Side-chain swaps in a minibinder for an ATP synthase delta/epsilon domain

The target is an ATP synthase F1 complex delta/epsilon subunit N-terminal domain-containing protein from Eubacteriales.

Target sequence: MLDRLTLTILTADKRFYQGDVKRINITNKEGILEILPNHIPLITTVIPSVTRFVDIEGKEHRLFTSAGIIRVKKGQVDLLCEDSKWVDNQ

Starting binder: MKKKKFNIDEIEELFPESDIEGEFAFMSPHKYSDEEMDKAFQKLLIRLFKYFKKLGDKRAAKALLRFAKALGFKEVAEKFKKELEEQ

Backbone model:
Amino acid sequence: MLDRLTLTILTADKRFYQGDVKRINITNKEGILEILPNHIPLITTVIPSVTRFVDIEGKEHRLFTSAGIIRVKKGQVDLLCEDSKWVDNQ
Amino acid sequence: MKKKKFNIDEIEELFPESDIEGEFAFMSPHKYSDEEMDKAFQKLLIRLFKYFKKLGDKRAAKALLRFAKALGFKEVAEKFKKELEEQ
């Protein structure tokens, strides 16, 4: 049974993030989707939004992600977008 | 009439016809291998590349080349590289 996802976030210019996470929340035009390690396979679009993920130590990370596409497969999430930046959580 | 920039609705029309209603998703969990997901995603990247190249959006087309390289889709990346060099 999987207890984590390997998350890769790619922007047009660089690999913005790579690491294992407990979960990630993305937004498509239908609403917010929560991706857990055993999520069914999915390829869909994402809209410009604040994306959140929780790392394996339980810390939440927030980033702005532009419009793009996401691929979810067993234990792995790849998010491709044009631009991203970390959001201050103060 | 060239106001075609990044448009989610138009991009969704490029998703492969794989039984998914308005989104490219495998609705049945039984039988979709990692290889099938990789193949479907490569097909999507190829369609997106053609779309942005047709729009003249070289930045987006180059980004798709970088995505293909980063994801390990070597044949797709070579195809995109050659097409960007051809005028």
């Amino acid at each position: 049974m999987l207890d984590r996802l390997t998350l890769t976030i790619l922007t047009a210019d660089k690999r913005f993030y790579q690491g294992d996470v407990k979960r990630i929340n993305i937004t498509n035009k239908e609403g917010i989707l929560e991706i857990l390690p055993n999520h069914i396979p999915l390829i869909t679009t994402v809209i410009p939004s604040v994306t959140r993920f929780v790392d394996i130590e339980g810390k939440e990370h927030r980033l702005f992600t532009s419009a793009g596409i996401i691929r979810v497969k067993k234990g792995q999430v790849d998010l491709l977008c044009e631009d991203s930046k970390w959001v201050d959580n103060q | 009439m060239k106001k075609k920039k990044f448009n989610i609705d138009e991009i969704e029309e490029l998703f492969p016809e794989s039984d998914i209603e308005g989104e490219f998703a495998f609705m049945s969990p039984h039988k979709y291998s990692d290889e099938e997901m990789d193949k479907a995603f490569q097909k999507l990247l190829i369609r997106l590349f053609k779309y942005f190249k047709k729009l003249g959006d070289k930045r987006a087309a180059k980004a798709l080349l970088r995505f293909a390289k980063a994801l390990g889709f070597k044949e797709v990346a070579e195809k995109f590289k050659k097409e960007l060099e051809e005028q």

Every structure and outcome here is computed, and none has been measured.

Q: Binder Ala25, in a loop, grazes target Leu42 and Ile43. Should Ala25Ser go into affinity maturation?

A: It is optional, as predicted binding is about the same. Serine only brushes target Ile40, so the position is probably peripheral. The starting design remains the parent sequence, the best so far and the basis for the next step.

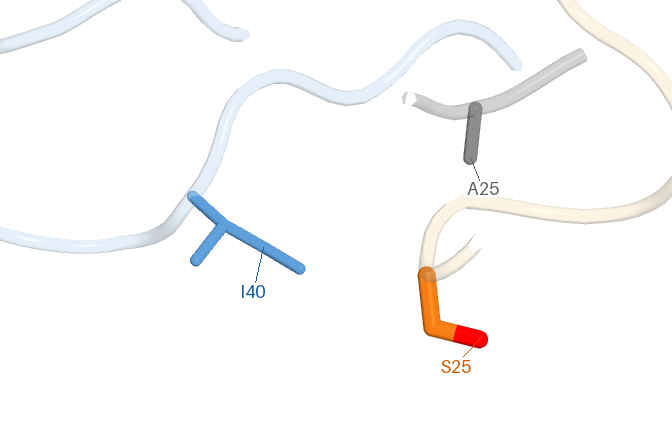
Ala25Ser near target Ile40, with the old binder overlaid on the new pose (old side chain gray, new orange, target residues blue). Dashes in these pictures mark polar contacts in a single prediction; some don't hold up in repeat predictions, and the text doesn't count them.

Q: In the binder's first helix, Ile8 touches target Thr45, Ile47 and Ala67, while Glu12 salt-bridges target Lys29 and hydrogen-bonds to Thr45. In its third, Arg59 grazes target Ala12 and Leu71 meets target Leu10, Asp78 and Leu80. Does combining Ile8Glu, Glu12Asp, Arg59Asn and Leu71Val improve binding, or is it a liability?

A: It is a large predicted liability and is dropped. No reliable bound arrangement emerges. Burying a charge at position 8 may contribute, as may shortening the other side chains.

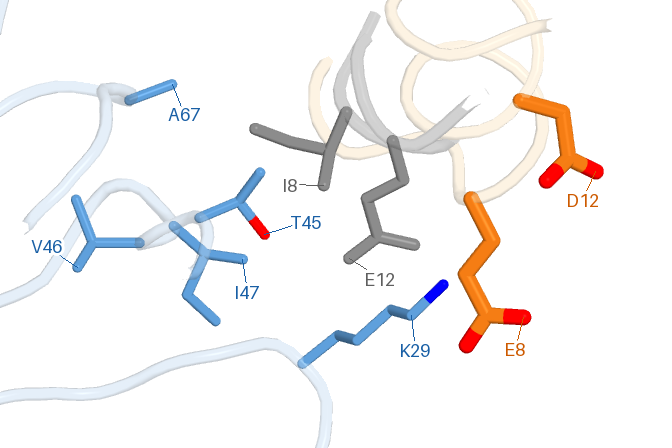
Ile8Glu and Glu12Asp overlaid on the parent's pose, near target Lys29, Thr45, Ile47 and Ala67.

Q: Binder loop residue Phe6 rests on target Ala67, and binder Glu12 holds target Lys29 and Thr45. With Phe6Ile and Glu12Leu, would this become a poorer binder?

A: Yes, far poorer in the prediction, so neither stays. The binder's placement becomes uncertain. Leucine cannot make glutamate's polar bonds, though losing the aromatic ring could also matter.

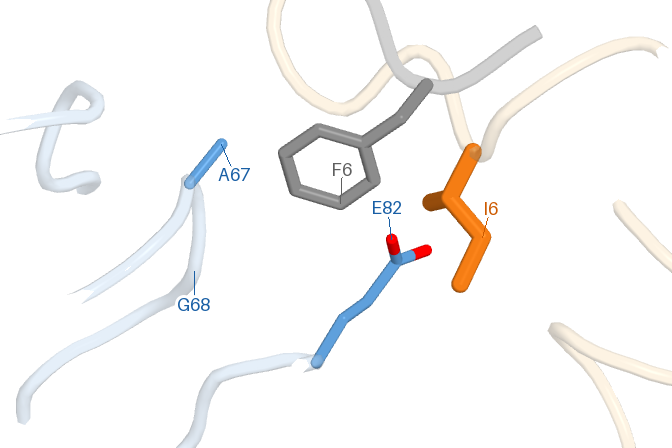
Phe6Ile overlaid on the parent's pose, near target Ala67, Gly68 and Glu82.

Q: In a binder loop, Phe15 covers target Ile43, Thr44 and Thr45, Glu23 sits near the like-charged target Glu30, and Phe24 touches target Ile43. Third-helix Ala63 meets target Ala12. Is the Phe15Ile, Glu23Ala, Phe24Tyr and Ala63Phe variant going to bind worse?

A: Yes, it is predicted to, and it is set aside. Phe63 reaches target Thr11, Ala12, Cys81 and Glu82, but Ile15 and Ala23 only skim the target and Tyr24 makes no lasting contact. Lost cover over target Ile43 may outweigh the gain.

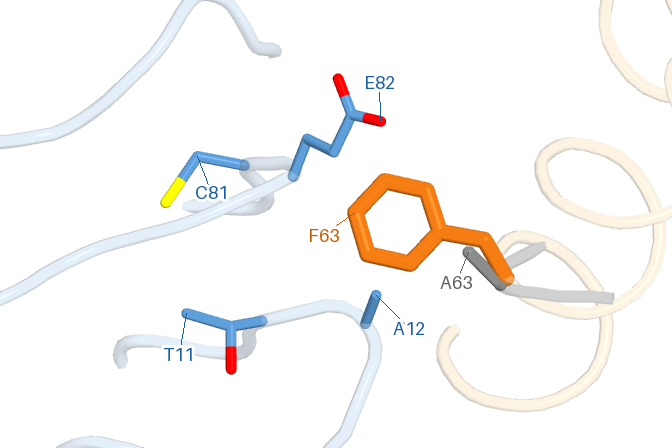
Ala63Phe with target Thr11, Ala12, Cys81 and Glu82.

Q: Binder Ile8 and Glu12 flank target Thr45, second-helix Met37 lies against target Pro41, Leu42 and Ile43, and third-helix Arg66 hydrogen-bonds to the backbone of target Ala12. Do Ile8Glu, Glu12Asp, Met37Ala and Arg66Asn make a better, worse or equivalent binder?

A: A far worse one, by prediction, and the parent sequence stands. The model finds no dependable placement. Ile8Glu and Glu12Asp also appear in an earlier large loss, which makes them suspects without isolating either.

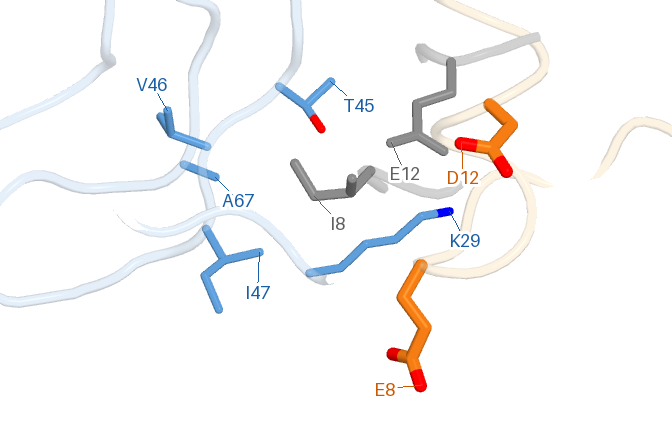
Ile8Glu and Glu12Asp superimposed on the parent's pose, beside target Lys29, Thr45, Ile47 and Ala67.

Q: Binder Glu23 holds its negative charge near target Glu30. Is the loop swap Glu23His worth carrying forward?

A: Predicted binding hardly moves, so it is optional and left out. Histidine removes the like-charge pairing and makes a backbone hydrogen bond with target Thr44. Water may already screen the repulsion, leaving little to gain.

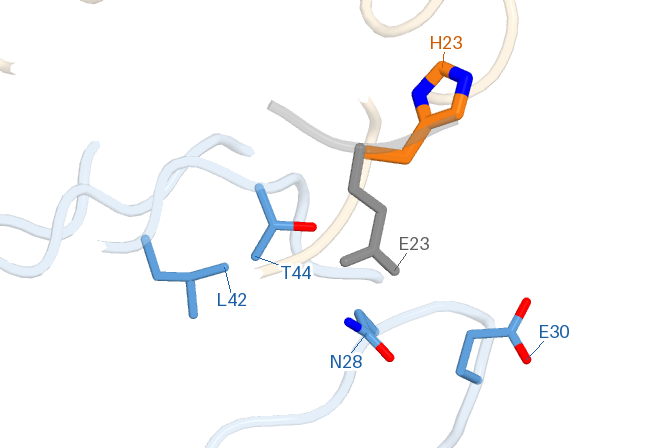
Glu23His with target Asn28, Glu30, Leu42 and Thr44.

Q: Asp34, in the binder's second helix, just reaches target Lys73. Does Asp34Trp help binding, or is it a liability?

A: It is a predicted liability and is not kept. Tryptophan lies against target Pro41 and Lys73, so contacts alone don't explain the loss. An acid may simply suit this lysine-bearing edge better.

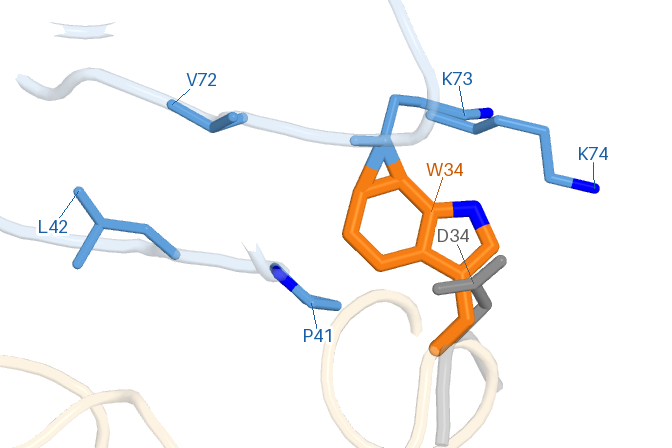
Asp34Trp near target Pro41, Lys73 and Lys74, with the old binder overlaid on the new pose.

Q: Binder Phe24 touches target Ile43, and third-helix Phe67 nestles among target Leu10, Thr11, Ala12 and Leu80. Suppose Phe24Leu and Phe67Ile were present: would binding be poorer?

A: Yes, modelled binding is far poorer, and both are discarded. No convincing complex forms. Both replacements are hydrophobic, which suggests that the size or flat shape of at least one ring matters.

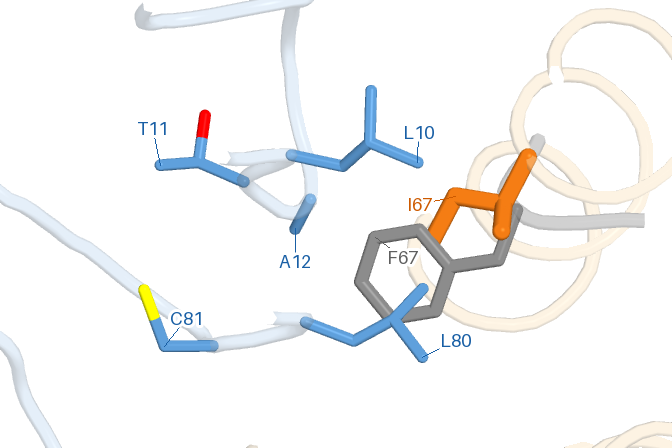
Phe67Ile with target Leu10, Thr11, Ala12, Leu80 and Cys81.

Q: Ala70, in the binder's third helix, contacts target Leu10. Is the Ala70Tyr variant going to bind worse?

A: No, it is expected to bind about equally, and the parent sequence stays. Tyrosine keeps target Leu10 and adds target Arg15, a contact perhaps too exposed to be worth much.

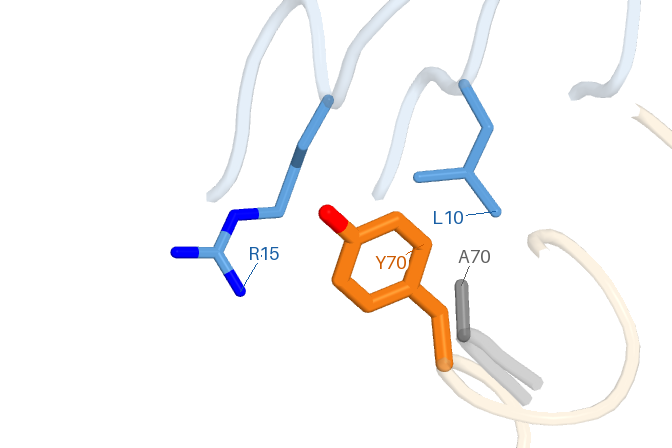
Ala70Tyr with target Leu10 and Arg15.

Q: Binder Phe6 leans from its loop onto target Ala67. Is Phe6Trp better, worse or equivalent?

A: It gives a better predicted binder and enters the parent sequence. Tryptophan spans target Ala67, Gly68, Leu80, Cys81 and Glu82, with a backbone hydrogen bond to Glu82. The larger ring probably covers surface that phenylalanine leaves open. Nearby contacts shift too, with binder Leu48 gaining target Ile69 and binder Ala70 loosening from target Leu10.

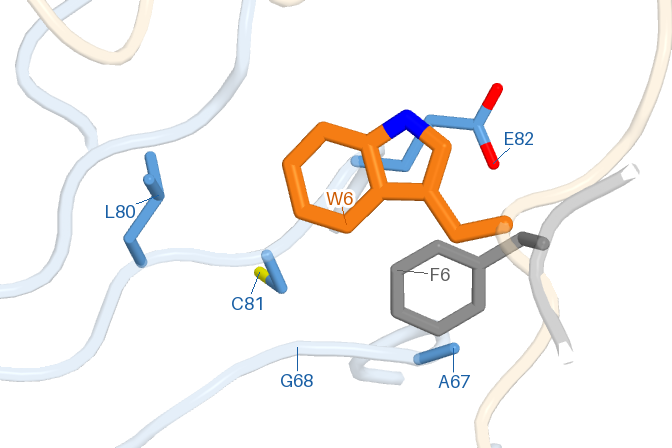
Phe6Trp with target Ala67, Gly68, Leu80, Cys81 and Glu82.

Q: Binder Phe15 lies along the target's Ile43 to Thr45 strand, and second-helix Asp38 salt-bridges target Arg71 and Lys73. Should Phe15Trp and Asp38Phe go forward?

A: No, predicted binding falls sharply, leaving no trustworthy picture of the contacts. Phenylalanine cannot pair with those positive charges, and tryptophan may be too bulky at position 15. Either could be responsible.

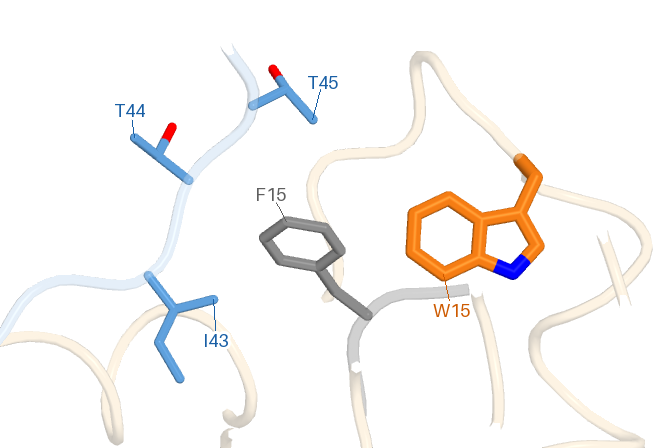
Phe15Trp overlaid on the parent's pose, near target Ile43, Thr44 and Thr45.

Q: Binder Trp6 covers the patch around target Ala67 and Cys81, while binder Arg66 bonds to the backbone of target Thr11 and Ala12 and touches Asp13. Is Trp6Phe with Arg66Lys an improvement or a liability?

A: The pair is a large computed liability and is rejected. Phe6 retains only target Ala67 and Gly68, and Lys66 merely grazes target Ala12 and Asp13. Undoing the tryptophan gain likely explains at least part of the drop.

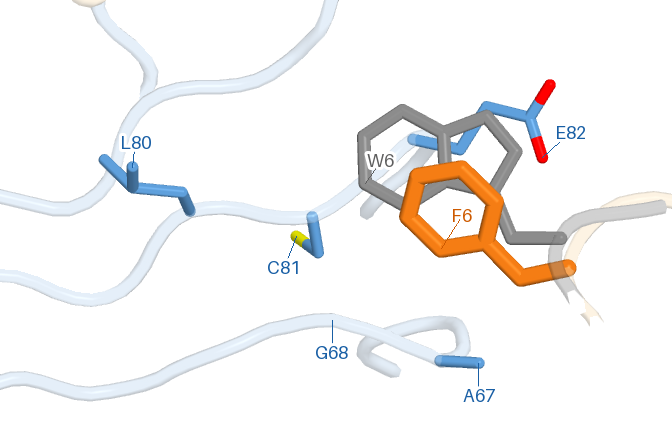
Trp6Phe with target Ala67, Gly68, Leu80, Cys81 and Glu82.

Q: Binder Met37 now touches target Pro41 and Ile43, and binder loop residue Phe73 brushes target Arg71. Would Met37Phe and Phe73Tyr make a poorer binder?

A: No, a better one is predicted, and both join the parent sequence. Phe37 keeps methionine's partners and adds target Leu42, Arg71 and Lys73. Tyr73 hydrogen-bonds to target Arg71, and binder Asp34 gains a salt bridge to target Lys74. Broader packing, the new polar bonds or both could account for the gain.

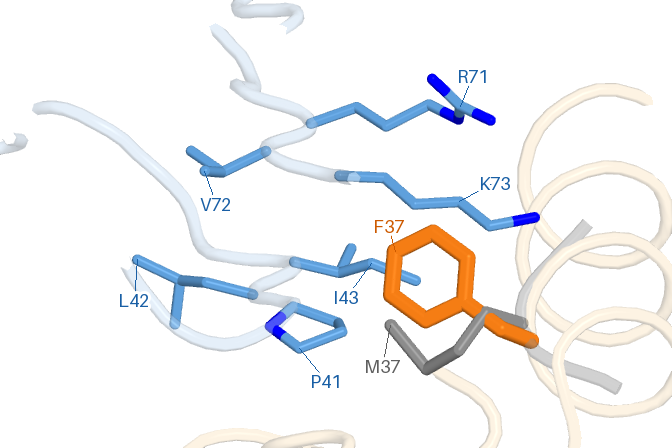
Met37Phe with target Pro41, Leu42, Ile43, Arg71 and Lys73.

Q: Binder Arg66 still hydrogen-bonds to the backbone of target Thr11 and Ala12. Will Arg66Ala bind worse?

A: No, about equally in the model, so the parent sequence keeps arginine. Alanine only skims target Leu10, while binder Arg59 gains a salt bridge to target Asp83. The lost bonds seem dispensable or compensated, which points toward Trp6Phe in the earlier pair without clearing lysine.

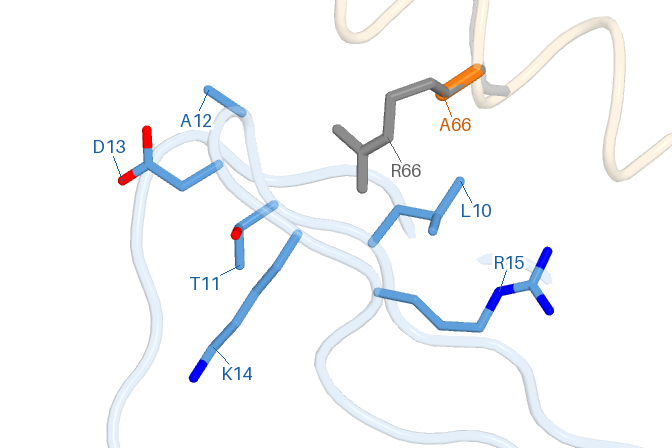
Arg66Ala beside target Leu10 through Arg15.

Q: Binder Ile8 touches target Thr45, Ile47 and Ala67. In the third helix, Arg59 pairs with target Asp13, Leu64 meets target Leu80, and Ala70 grazes target Leu10. Are Ile8Val, Arg59Lys, Leu64Val and Ala70Ile together better, worse or equivalent?

A: Predicted binding is better, and all four enter the parent sequence. Val8 adds target Lys29, Lys59 keeps the salt bridge and touches target Ala12, and Ile70 settles against target Leu10. Val64 draws back from target Leu80, and binder Glu12 loses its hydrogen bond to target Thr45. The overall fit may be snugger, but no single swap can take the credit.

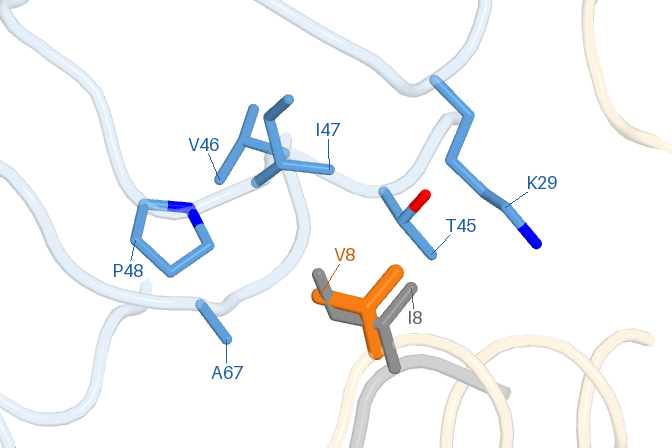
Ile8Val with target Lys29, Thr45, Ile47 and Ala67.

Q: In the binder's loops, Lys2 and Phe24 now lack stable target contacts, and Phe26 skims target Leu42 and Ile43. Second-helix Leu45 grazes target Ile69. Should Lys2Ile, Phe24Met, Phe26Tyr and Leu45Lys go forward?

A: No, they are predicted to undermine binding. Tyr26 rests on target Leu42 and Met24 brushes target Ile43, but Ile2 and Lys45 find no steady partner. Binder Phe41 loses target Ile69, and binder Ala63 and Arg66 lose their hold on target Ala12. A lysine replacing leucine may disturb how the helices pack.

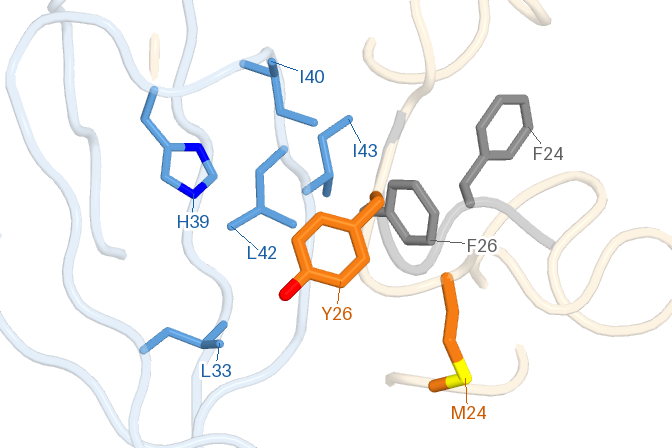
Phe26Tyr and Phe24Met with target Leu33, His39, Ile40, Leu42 and Ile43.

Q: Binder loop residue Lys5 lightly contacts target Glu82. Does Lys5His improve binding, or is it a liability?

A: Neither: it is neutral in the prediction and is not adopted. Histidine lies against target Glu82 and hydrogen-bonds to it, perhaps only making up for lysine's lost charge attraction.

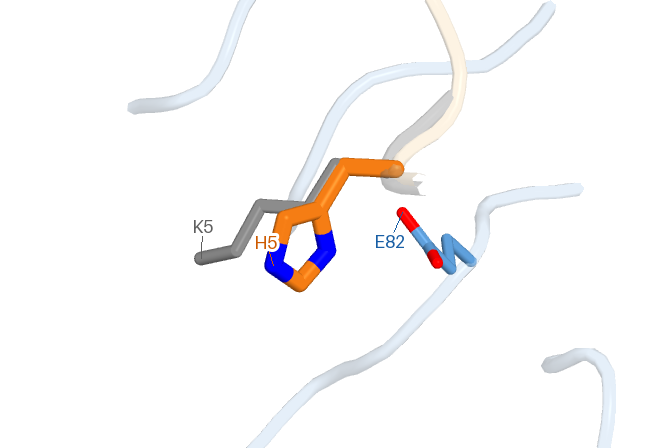
Lys5His with target Glu82.

The best design carries Phe6Trp, Ile8Val, Met37Phe, Arg59Lys, Leu64Val, Ala70Ile and Phe73Tyr. It is predicted to bind far better than the start, with a confidently modelled interface.

Final binder: MKKKKWNVDEIEELFPESDIEGEFAFMSPHKYSDEEFDKAFQKLLIRLFKYFKKLGDKKAAKAVLRFAKILGYKEVAEKFKKELEEQ

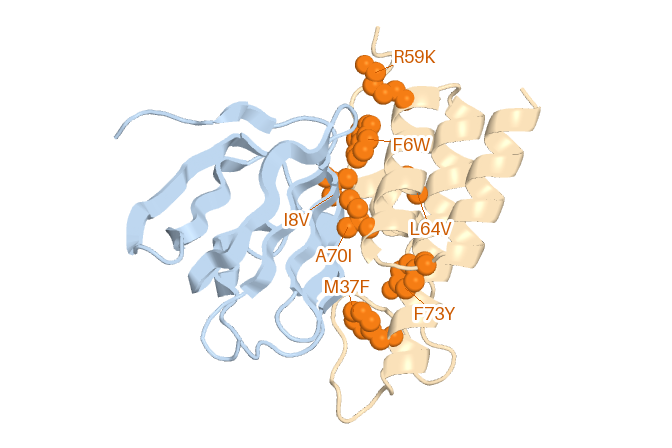
The final complex, with the target pale blue, the binder pale orange and side chains that differ from the start as orange spheres.

The predictions favor broad aromatic cover of this target's hydrophobic strands. Binder Trp6, lying across target Ala67, Leu80, Cys81 and Glu82, is the one gain traced to a single swap. Binder Phe15, Phe37 and Phe41 surround target Ile43, while binder Phe67 covers target Leu10, Ile69 and Leu80. Aliphatic side chains complete the surface, with Val8 by target Ile47, Ile70 on target Leu10 and Leu71 against target Arg71 and Asp78.

Around that core, the models favor complementary charges: binder Asp9 and Glu12 for target Lys29, binder Asp34 and Asp38 for target Arg71, Lys73 and Lys74, and a positive residue at binder position 59 for target Asp13. Binder Tyr73 adds a hydrogen bond to target Arg71. Binder positions 5, 23, 25 and 66 each tolerate the single swap tried there.

The predictions argue against tryptophan at binder position 34. Less certainly, since these swaps come in groups, they also discourage charging positions 8 or 45, shortening or removing the acid at 12, removing the acid at 38, changing Phe15, and losing the rings at 6 or 67. Extra contact alone does not ensure better predicted binding, and the favored designs extend the hydrophobic fit while keeping the surrounding salt bridges.